The target is a response regulator receiver domain-containing protein from Algoriphagus.

Target sequence: MNKIFLIDDDEDDQLFFKDALELINPLLQCDTAGNGKIALEKLKNNDSLPDLIFLDLNMPVMNGFEFLTEIKNKNHFNKIPIGIFTTSNIIDDIERTKNLGAKFFFTKPSDFKVLCIKLRNLLKEDFTNEDFISIK

Starting antibody Fv, numbered sequentially along each chain: VH: QVQLQQSGPELEKPGASVKISCKASGYKFTNYAINWVKQSHGKSLEWIGLIISDDGETSYNQKFRGKATLTVDKSSSTAYMDLLSLTSEDSAVYFCARSSPTALRIYYWGSGTPVTVSS VL: DIELTQSPAIMSASPGEKVTMTCSASSSVKYIHWYQQKSGTSPKRWIYDTSNLFSGVPGRFSGSGSGNSYSLTISSVEAEDDATYYCQQKSGDRVTFGSGTKVEIK

Computed backbone of the complex, before any changes:
């Protein structure tokens, strides 16, 4: 696990997440995109692919559900494990993203220490062949 | 909207002490740290230290140890800095600024508090 | 302690000109962050992690560099860019700022 890609339109949430990753493992690279359209452009134009995508649901231009649908049809990108990282904890959102191929659903903690603990544990998982994980 | 509202200008005599406040709003206060920065004569910025809002843990620039004391009041979402034994060298604008507990990225700045120490 | 030296200290530019300012670190750092400060105001977040623009920062701004040599470039300056720009780093538990580059638009 070397490169993480966070797709989230909230700049404070992006920085909060990057700070948590730095504390967990300062060798991890974290790239960001503010919506699904920018994220697709970065994936097309980058010479290295991320090992894991964290995807927010509520974004302008292309939301997380639209991104999940679009990425399924992109042969070089549809093998990248994608998990949801969002404020929602609604069962319909969890089921919908699971059916669209998400590997986990991680509801954003409001506490920085909780984020670091849960994120550290999540990053130990193998997403290449495992079942869906829901993190409250 | 994230806001860091600082107390107003201070005019003090040498040897006095002053307490500056920084009231936070628009975010969960306990998730972040408050940094304090000194700006002398509208020029250089000097980091004084930080306080983690959740547990009150502090980290200081050694230059300001014994000069500055940082505290927080979680119930009012307010950070404080006490400046002790004031001299003319302490005349500056003092900013509070929010970061995560790591202080890697300092990105929301307070309104600033001018402190003038006159002989 | 890592010192950040900014150059030039002051520069003048006319609208439409390209300007570049530098931030040199006394030893290697991972990232440089940039702040814009207009006279009588607080610093504003501008660029983080060397090259990422904060939301609301005009696209004419860019940051680059690595190791101990970093720069901020304005591709085509505008009157509203009249300000002082500060670089900043954190290594260990020490945060340091550069001396600032004042950009005057004429």
């Amino acid at each position: 696990m070397n490169k993480i890609f966070l797709i989230d339109d909230d700049e404070d949430d992006q920085l909060f997440f990057k700070d948590a990753l730095e504390l967990i493992n300062p060798l991890l690279q974290c790239d960001t995109a503010g919506n699904g359209k920018i994220a697709l452009e970065k994936l097309k134009n980058n010479d290295s692919l991320p090992d894991l995508i964290f995807l927010d649901l509520n974004m302008p231009v292309m939301n997380g559900f639209e991104f999940l649908t679009e990425i399924k049809n992109k042969n070089h990108f549809n093998k990248i494990p994608i998990g949801i990282f969002t404020t929602s904890n609604i069962i319909d959102d969890i089921e919908r993203t699971k059916n669209l191929g998400a590997k986990f659903f991680f509801t954003k903690p409001s506490d920085f220490k909780v984020l670091c603990i849960k994120l550290r544990n999540l990053l130990k998982e193998d997403f290449t062949n495992e079942d869906f994980i829901s993190i409250k | 909207q994230v806001q860091l509202q600082q107390s107003g200008p201070e005019l003090e005599k040498p040897g006095a002490s002053v307490k500056i406040s920084c009231k936070a709003s628009g975010y969960k206060f306990t998730n972040y740290a408050i940094n304090w920065v000194k700006q002398s004569h509208g020029k250089s910025l000097e980091w004084i230290g930080l306080i983690i809002s959740d547990d009150g843990e502090t980290s200081y620039n050694q230059k300001f140890r014994g000069k500055a004391t940082l505290t927080v009041d979680k119930s009012s979402s307010t950070a404080y800095m006490d400046l002790l034994s004031l001299t003319s060298e302490d005349s500056a604008v003092y900013f509070c600024a929010r970061s995560s507990p790591t202080a890697l990225r300092i990105y929301y700045w307070g309104s600033g508090t001018p402190v003038t120490v006159s002989s | 302690d890592i010192e950040l030296t900014q150059s030039p200290a002051i520069m003048s530019a006319s609208p439409g000109e390209k300007v570049t300012m530098t931030c040199s670190a006394s030893s290697s750092v991972k990232y440089i962050h940039w702040y814009q400060q207009k006279s009588g105001t607080s610093p504003k977040r501008w660029i983080y992690d060397t090259s990422n623009l904060f939301s609301g920062v005009p696209g004419r701004f860019s940051g680059s560099g690595s190791g101990n040599s970093y720069s901020l470039t304005i591709s085509s300056v505008e009157a509203e860019d009249d300000a002082t720009y500060y670089c900043q780093q954190k290594s260990g538990d020490r945060v340091t700022f550069g001396s600032g580059t004042k950009v005057e638009i004429k």

All structures and binding effects described here are computed, and experiments would be needed to confirm them.

## Variant 1

Applied to the starting design, H:Lys28 to Gly with H:Tyr32 to Glu is predicted to be roughly binding-neutral (H: and L: mark the binder's heavy and light chains; target residues have no prefix). H:Gly28 gives up a glancing contact with Ser110 and Asp111, H:Glu32 loses the tyrosine's packing against Phe16, and H:Asn31 loses its Phe16 contact and hydrogen bonds. H:Ser100 and H:Tyr107 now meet Phe16, which may compensate. The starting design remains the current lead.

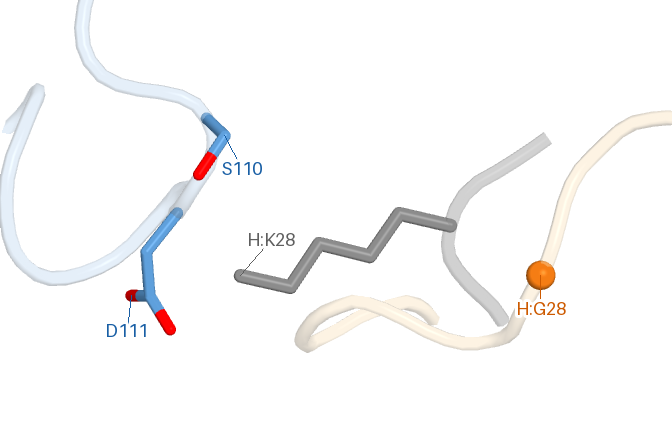
H:Lys28 to Gly near Ser110 and Asp111, with the old side chain gray, the new one orange and target residues blue. Only one of the repeated predictions is pictured each time, with dashes for its possible hydrogen bonds; the text counts only contacts that most of the models share.

## Variant 2

H:Lys28 to Arg is evaluated next, and the variant is modelled to bind about as tightly as the current lead. The arginine hydrogen-bonds to Ser110 and forms a salt bridge with Asp111, both of which the lysine only grazed. These added contacts bring no evident benefit, and the mutation is not kept.

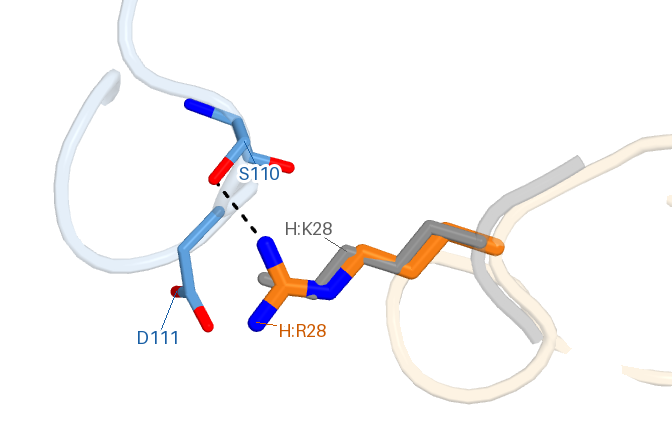
H:Lys28 to Arg beside Ser110 and Asp111.

## Variant 3

The sequence containing H:Asn31 to Lys is predicted to bind more tightly. The asparagine's hydrogen bonds to the backbone of Ser110 and Phe112 give way to a salt bridge with Asp13, while contact with Phe16 persists. The new charge pair may outweigh the lost bonds in this setting. This variant becomes the current lead.

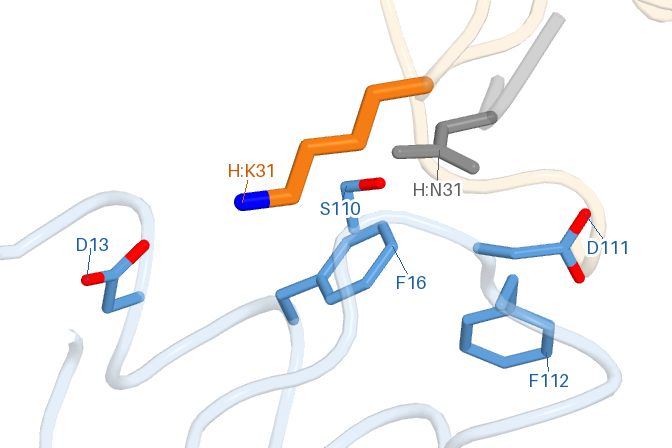
H:Asn31 to Lys with Asp13, Phe16, Ser110, Asp111 and Phe112.

## Variant 4

With H:Pro101 to Arg and H:Thr102 to Val, predicted binding rises. Both CDR-H3 positions stay against Phe112, and the valine also packs against Asp19, Glu22 and Leu23. H:Arg101, H:Val102 and H:Ala103 now make backbone hydrogen bonds to Asp19, although H:Lys31 loses its salt bridge.

Replacing proline frees a backbone NH, and valine suits the nonpolar Leu23 and Phe112, so either mutation could contribute. Both are carried forward.

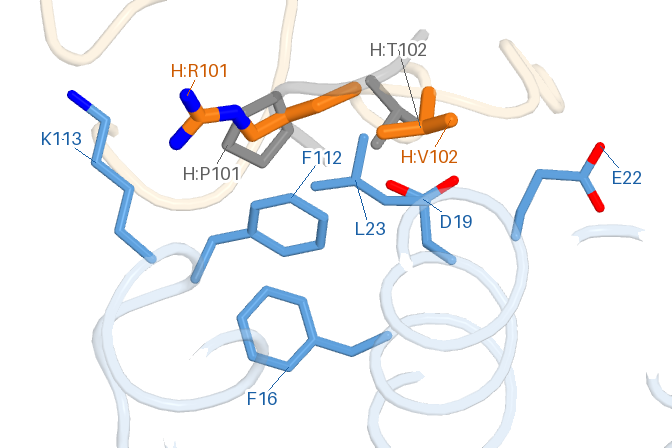
H:Pro101 to Arg and H:Thr102 to Val near Asp19, Glu22, Leu23 and Phe112.

## Variant 5

In the L:Phe54 to Thr variant, the modelled hold on the target is much weaker. The CDR-L2 phenylalanine rests against Leu15, whereas threonine finds no lasting contact, and L:Tyr48 also leaves Leu15. Heavy-chain residues pick up contact with that leucine but apparently cannot replace the lost aromatic cover. The current lead stands.

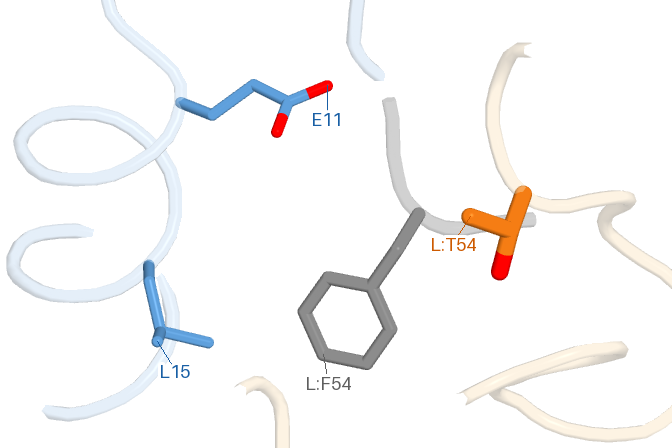
L:Phe54 to Thr beside Glu11 and Leu15.

## Variant 6

Applied to the current lead, L:Ser55 to Arg is predicted to disfavor binding. This CDR-L2 position keeps its backbone hydrogen bond to Glu11 and adds a bond to the backbone of Asp9. The contacts do not explain the decline, and serine is retained.

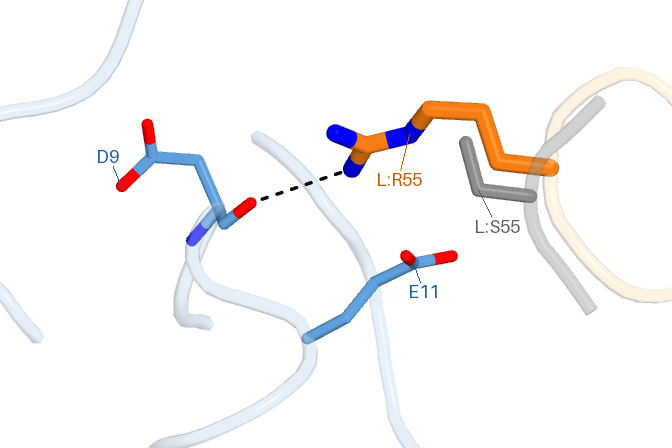
L:Ser55 to Arg near Asp9 and Glu11.

## Variant 7

The mutation under evaluation is H:Arg98 to Trp, and the result is a looser predicted binder than the current lead. The CDR-H3 arginine forms a salt bridge with Asp12, while the neutral tryptophan makes no stable contact. Losing that charge pair is the likely cost, and the mutation is dropped.

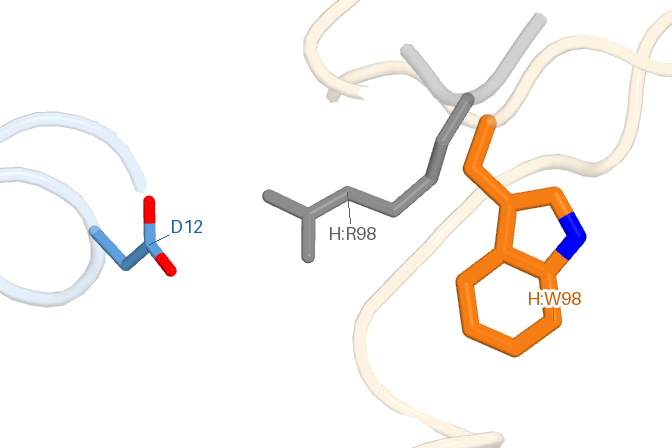
H:Arg98 to Trp beside Asp12.

## Variant 8

The sequence containing L:Lys30 to Tyr and L:Tyr48 to Val is computed to bind far more loosely. In CDR-L1, a salt bridge with Glu22 and a hydrogen bond to the Pro26 backbone are traded for packing against Leu27. In the framework, the shorter valine loses Leu15, and the binder shifts on the target. Either mutation could be responsible, and neither is kept.

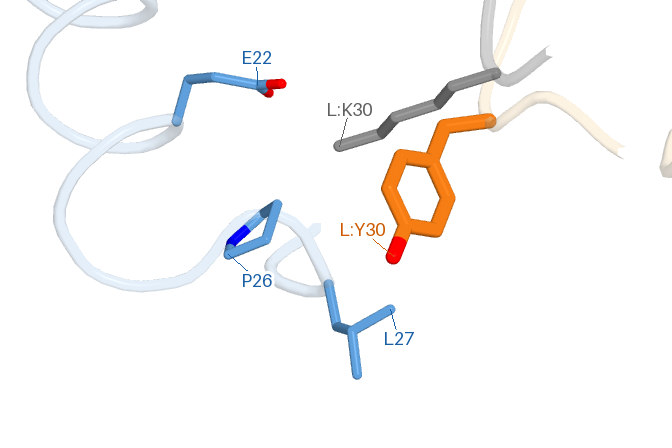
L:Lys30 to Tyr with Glu22, Pro26 and Leu27.

## Variant 9

With H:Lys28 to Tyr and H:Tyr32 to Thr, modelled binding drops sharply. H:Tyr28 exchanges the lysine's hydrogen bond to Ser110 for contacts with Asp10, Asp12 and Asp13. H:Thr32 loses Phe16, and H:Val102 loses Leu23. Since variant 1 tolerates replacing both CDR-H1 residues, the cost probably depends on these particular substitutes or on the changed background. The current lead is unchanged.

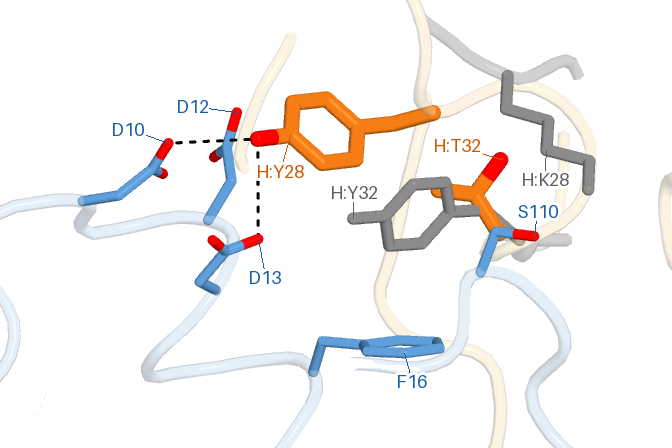
H:Lys28 to Tyr and H:Tyr32 to Thr with Asp10, Asp12, Asp13, Phe16 and Ser110.

## Variant 10

In the H:Ala103 to Asn variant, the binder's hold is expected to be much weaker. The alanine makes a backbone hydrogen bond to Asp19, but the variant cannot be placed reliably on the target, so its contacts are unknown. A larger polar side chain might disturb the loop, though this is conjecture. Alanine stays.

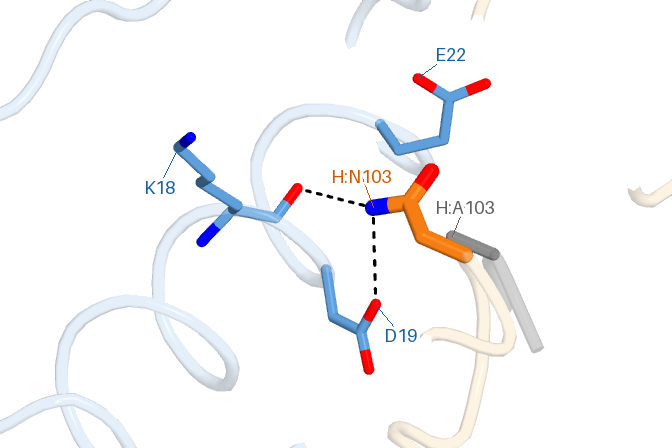
H:Ala103 to Asn with Lys18, Asp19 and Glu22.

## Variant 11

Applied to the current lead, H:Tyr107 to Arg favors binding in the prediction. The arginine preserves the tyrosine's packing against Leu15 and adds salt bridges with Glu11 and Asp12. Its long stem and charged tip seem well matched to a leucine bordered by acids. Elsewhere, L:Tyr31 gains a hydrogen bond to Glu22, while L:Arg45 loses its salt bridge with Glu11 and L:Phe54 leaves Leu15. This variant becomes the current lead.

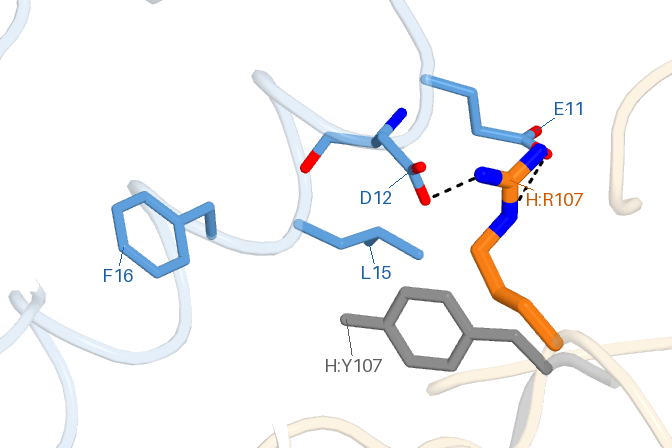
H:Tyr107 to Arg with Glu11, Asp12, Leu15 and Phe16.

## Variant 12

The reversion H:Lys31 to Asn is evaluated, and it gives a tighter predicted binder than the current lead. The lysine by now touches only Phe16, whereas asparagine also packs against Phe112 and restores the hydrogen bonds to the backbone of Ser110 and Phe112. Nearby, H:Lys28 pairs with Asp111, and H:Asp54 replaces H:Asp55 as the partner of Lys113.

The contrast with variant 3 suggests that lysine is useful here only while it reaches Asp13, a contact lost in variant 4. The reversion is carried forward.

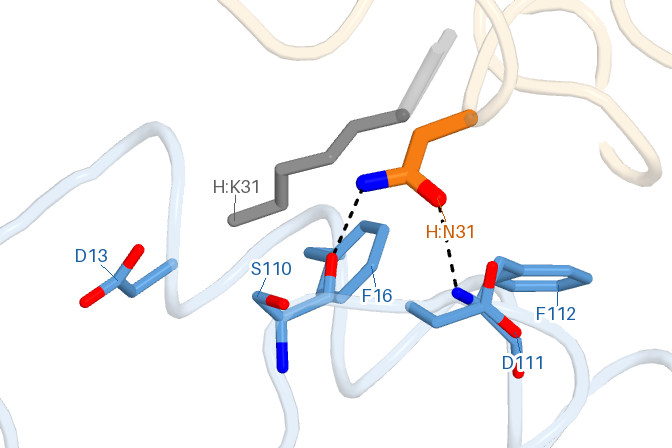
H:Lys31 to Asn with Asp13, Phe16, Ser110, Asp111 and Phe112.

## Variant 13

The sequence containing H:Ser100 to His is predicted to bind much more loosely. Histidine packs against Asp19 and Phe112 but lacks the serine's hydrogen bond to Asp19, and H:Arg101 loses its contacts with both residues. The ring probably crowds the loop, at a cost that a new salt bridge from H:Arg105 to Asp19 does not offset. The mutation is discarded.

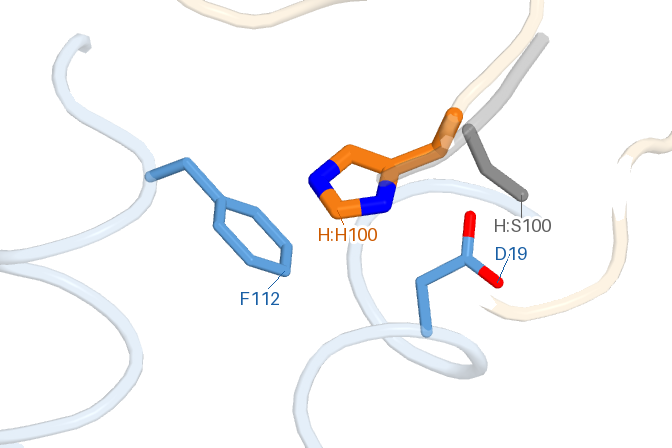
H:Ser100 to His beside Asp19 and Phe112.

## Variant 14

With H:Ser100 to Ile, computed binding falls steeply. Isoleucine also lies against Asp19 and Phe112 without the serine's hydrogen bond, and both H:Arg101 and H:Val102 lose their backbone bonds to Asp19. Similar results from two chemically different, larger residues suggest that serine's small size and hydroxyl suit this site. The current lead is retained.

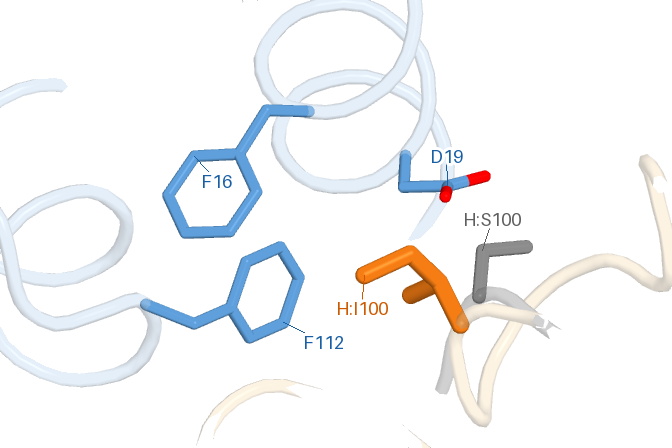
H:Ser100 to Ile with Phe16, Asp19 and Phe112.

## Variant 15

In the H:Asp54 to Glu variant, the predicted hold on the target is essentially unchanged. The longer CDR-H2 side chain touches Lys113 without the former salt bridge and sits near the like-charged Asp111. That salt bridge may therefore contribute little. The mutation is not adopted.

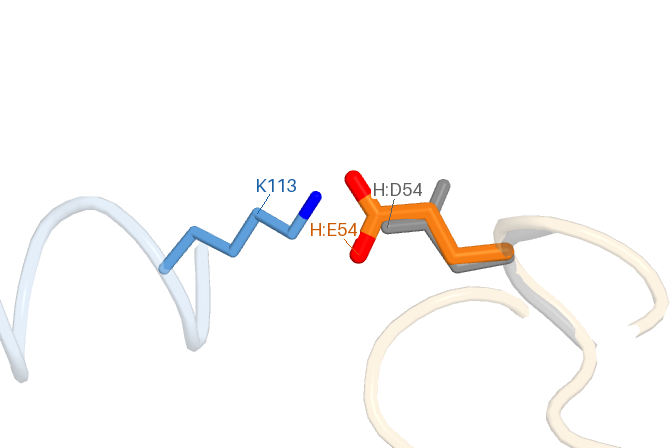
H:Asp54 to Glu beside Lys113.

## Final design and target preferences

The best design is variant 12, which is predicted to bind far better than the starting design and has a confidently modelled interface. Its net mutations all lie in CDR-H3: H:Pro101 to Arg, H:Thr102 to Val and H:Tyr107 to Arg.

Final sequence: VH: QVQLQQSGPELEKPGASVKISCKASGYKFTNYAINWVKQSHGKSLEWIGLIISDDGETSYNQKFRGKATLTVDKSSSTAYMDLLSLTSEDSAVYFCARSSRVALRIRYWGSGTPVTVSS VL: DIELTQSPAIMSASPGEKVTMTCSASSSVKYIHWYQQKSGTSPKRWIYDTSNLFSGVPGRFSGSGSGNSYSLTISSVEAEDDATYYCQQKSGDRVTFGSGTKVEIK

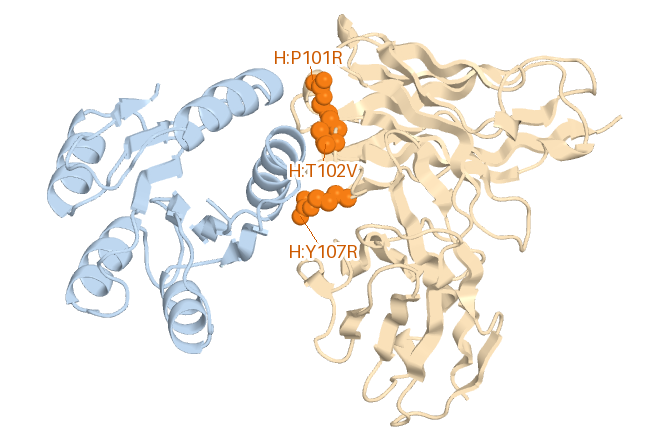
The final complex, with the target pale blue, the binder pale orange and side chains that differ from the start as orange spheres.

The predictions favor a CDR-H3 that surrounds Asp19 with hydrogen bonds, from a small serine at H:100 and from the backbone of H:101 to H:103. Arginine at H:101 and valine at H:102, tested only together, support this arrangement and between them cover Phe112 and Leu23. The acidic Glu11 and Asp12 patch favors positive charge, supplied by arginines at H:98 and H:107. With this loop in place, asparagine is preferred at H:31, where it bonds to the target backbone and joins H:Tyr32 against Phe16.

The predictions argue against larger residues at H:100, tryptophan at H:98 and, with less structural evidence, asparagine at H:103. They favor keeping L:Phe54, although it was tested only before H:Arg107 was introduced. They also disfavor the paired replacement of L:Lys30 and L:Tyr48, and tyrosine at H:28 combined with threonine at H:32. Positive charge does not help everywhere on this acidic surface: arginine adds contacts at both H:28 and L:55, yet it is predicted to be neutral at the first and harmful at the second.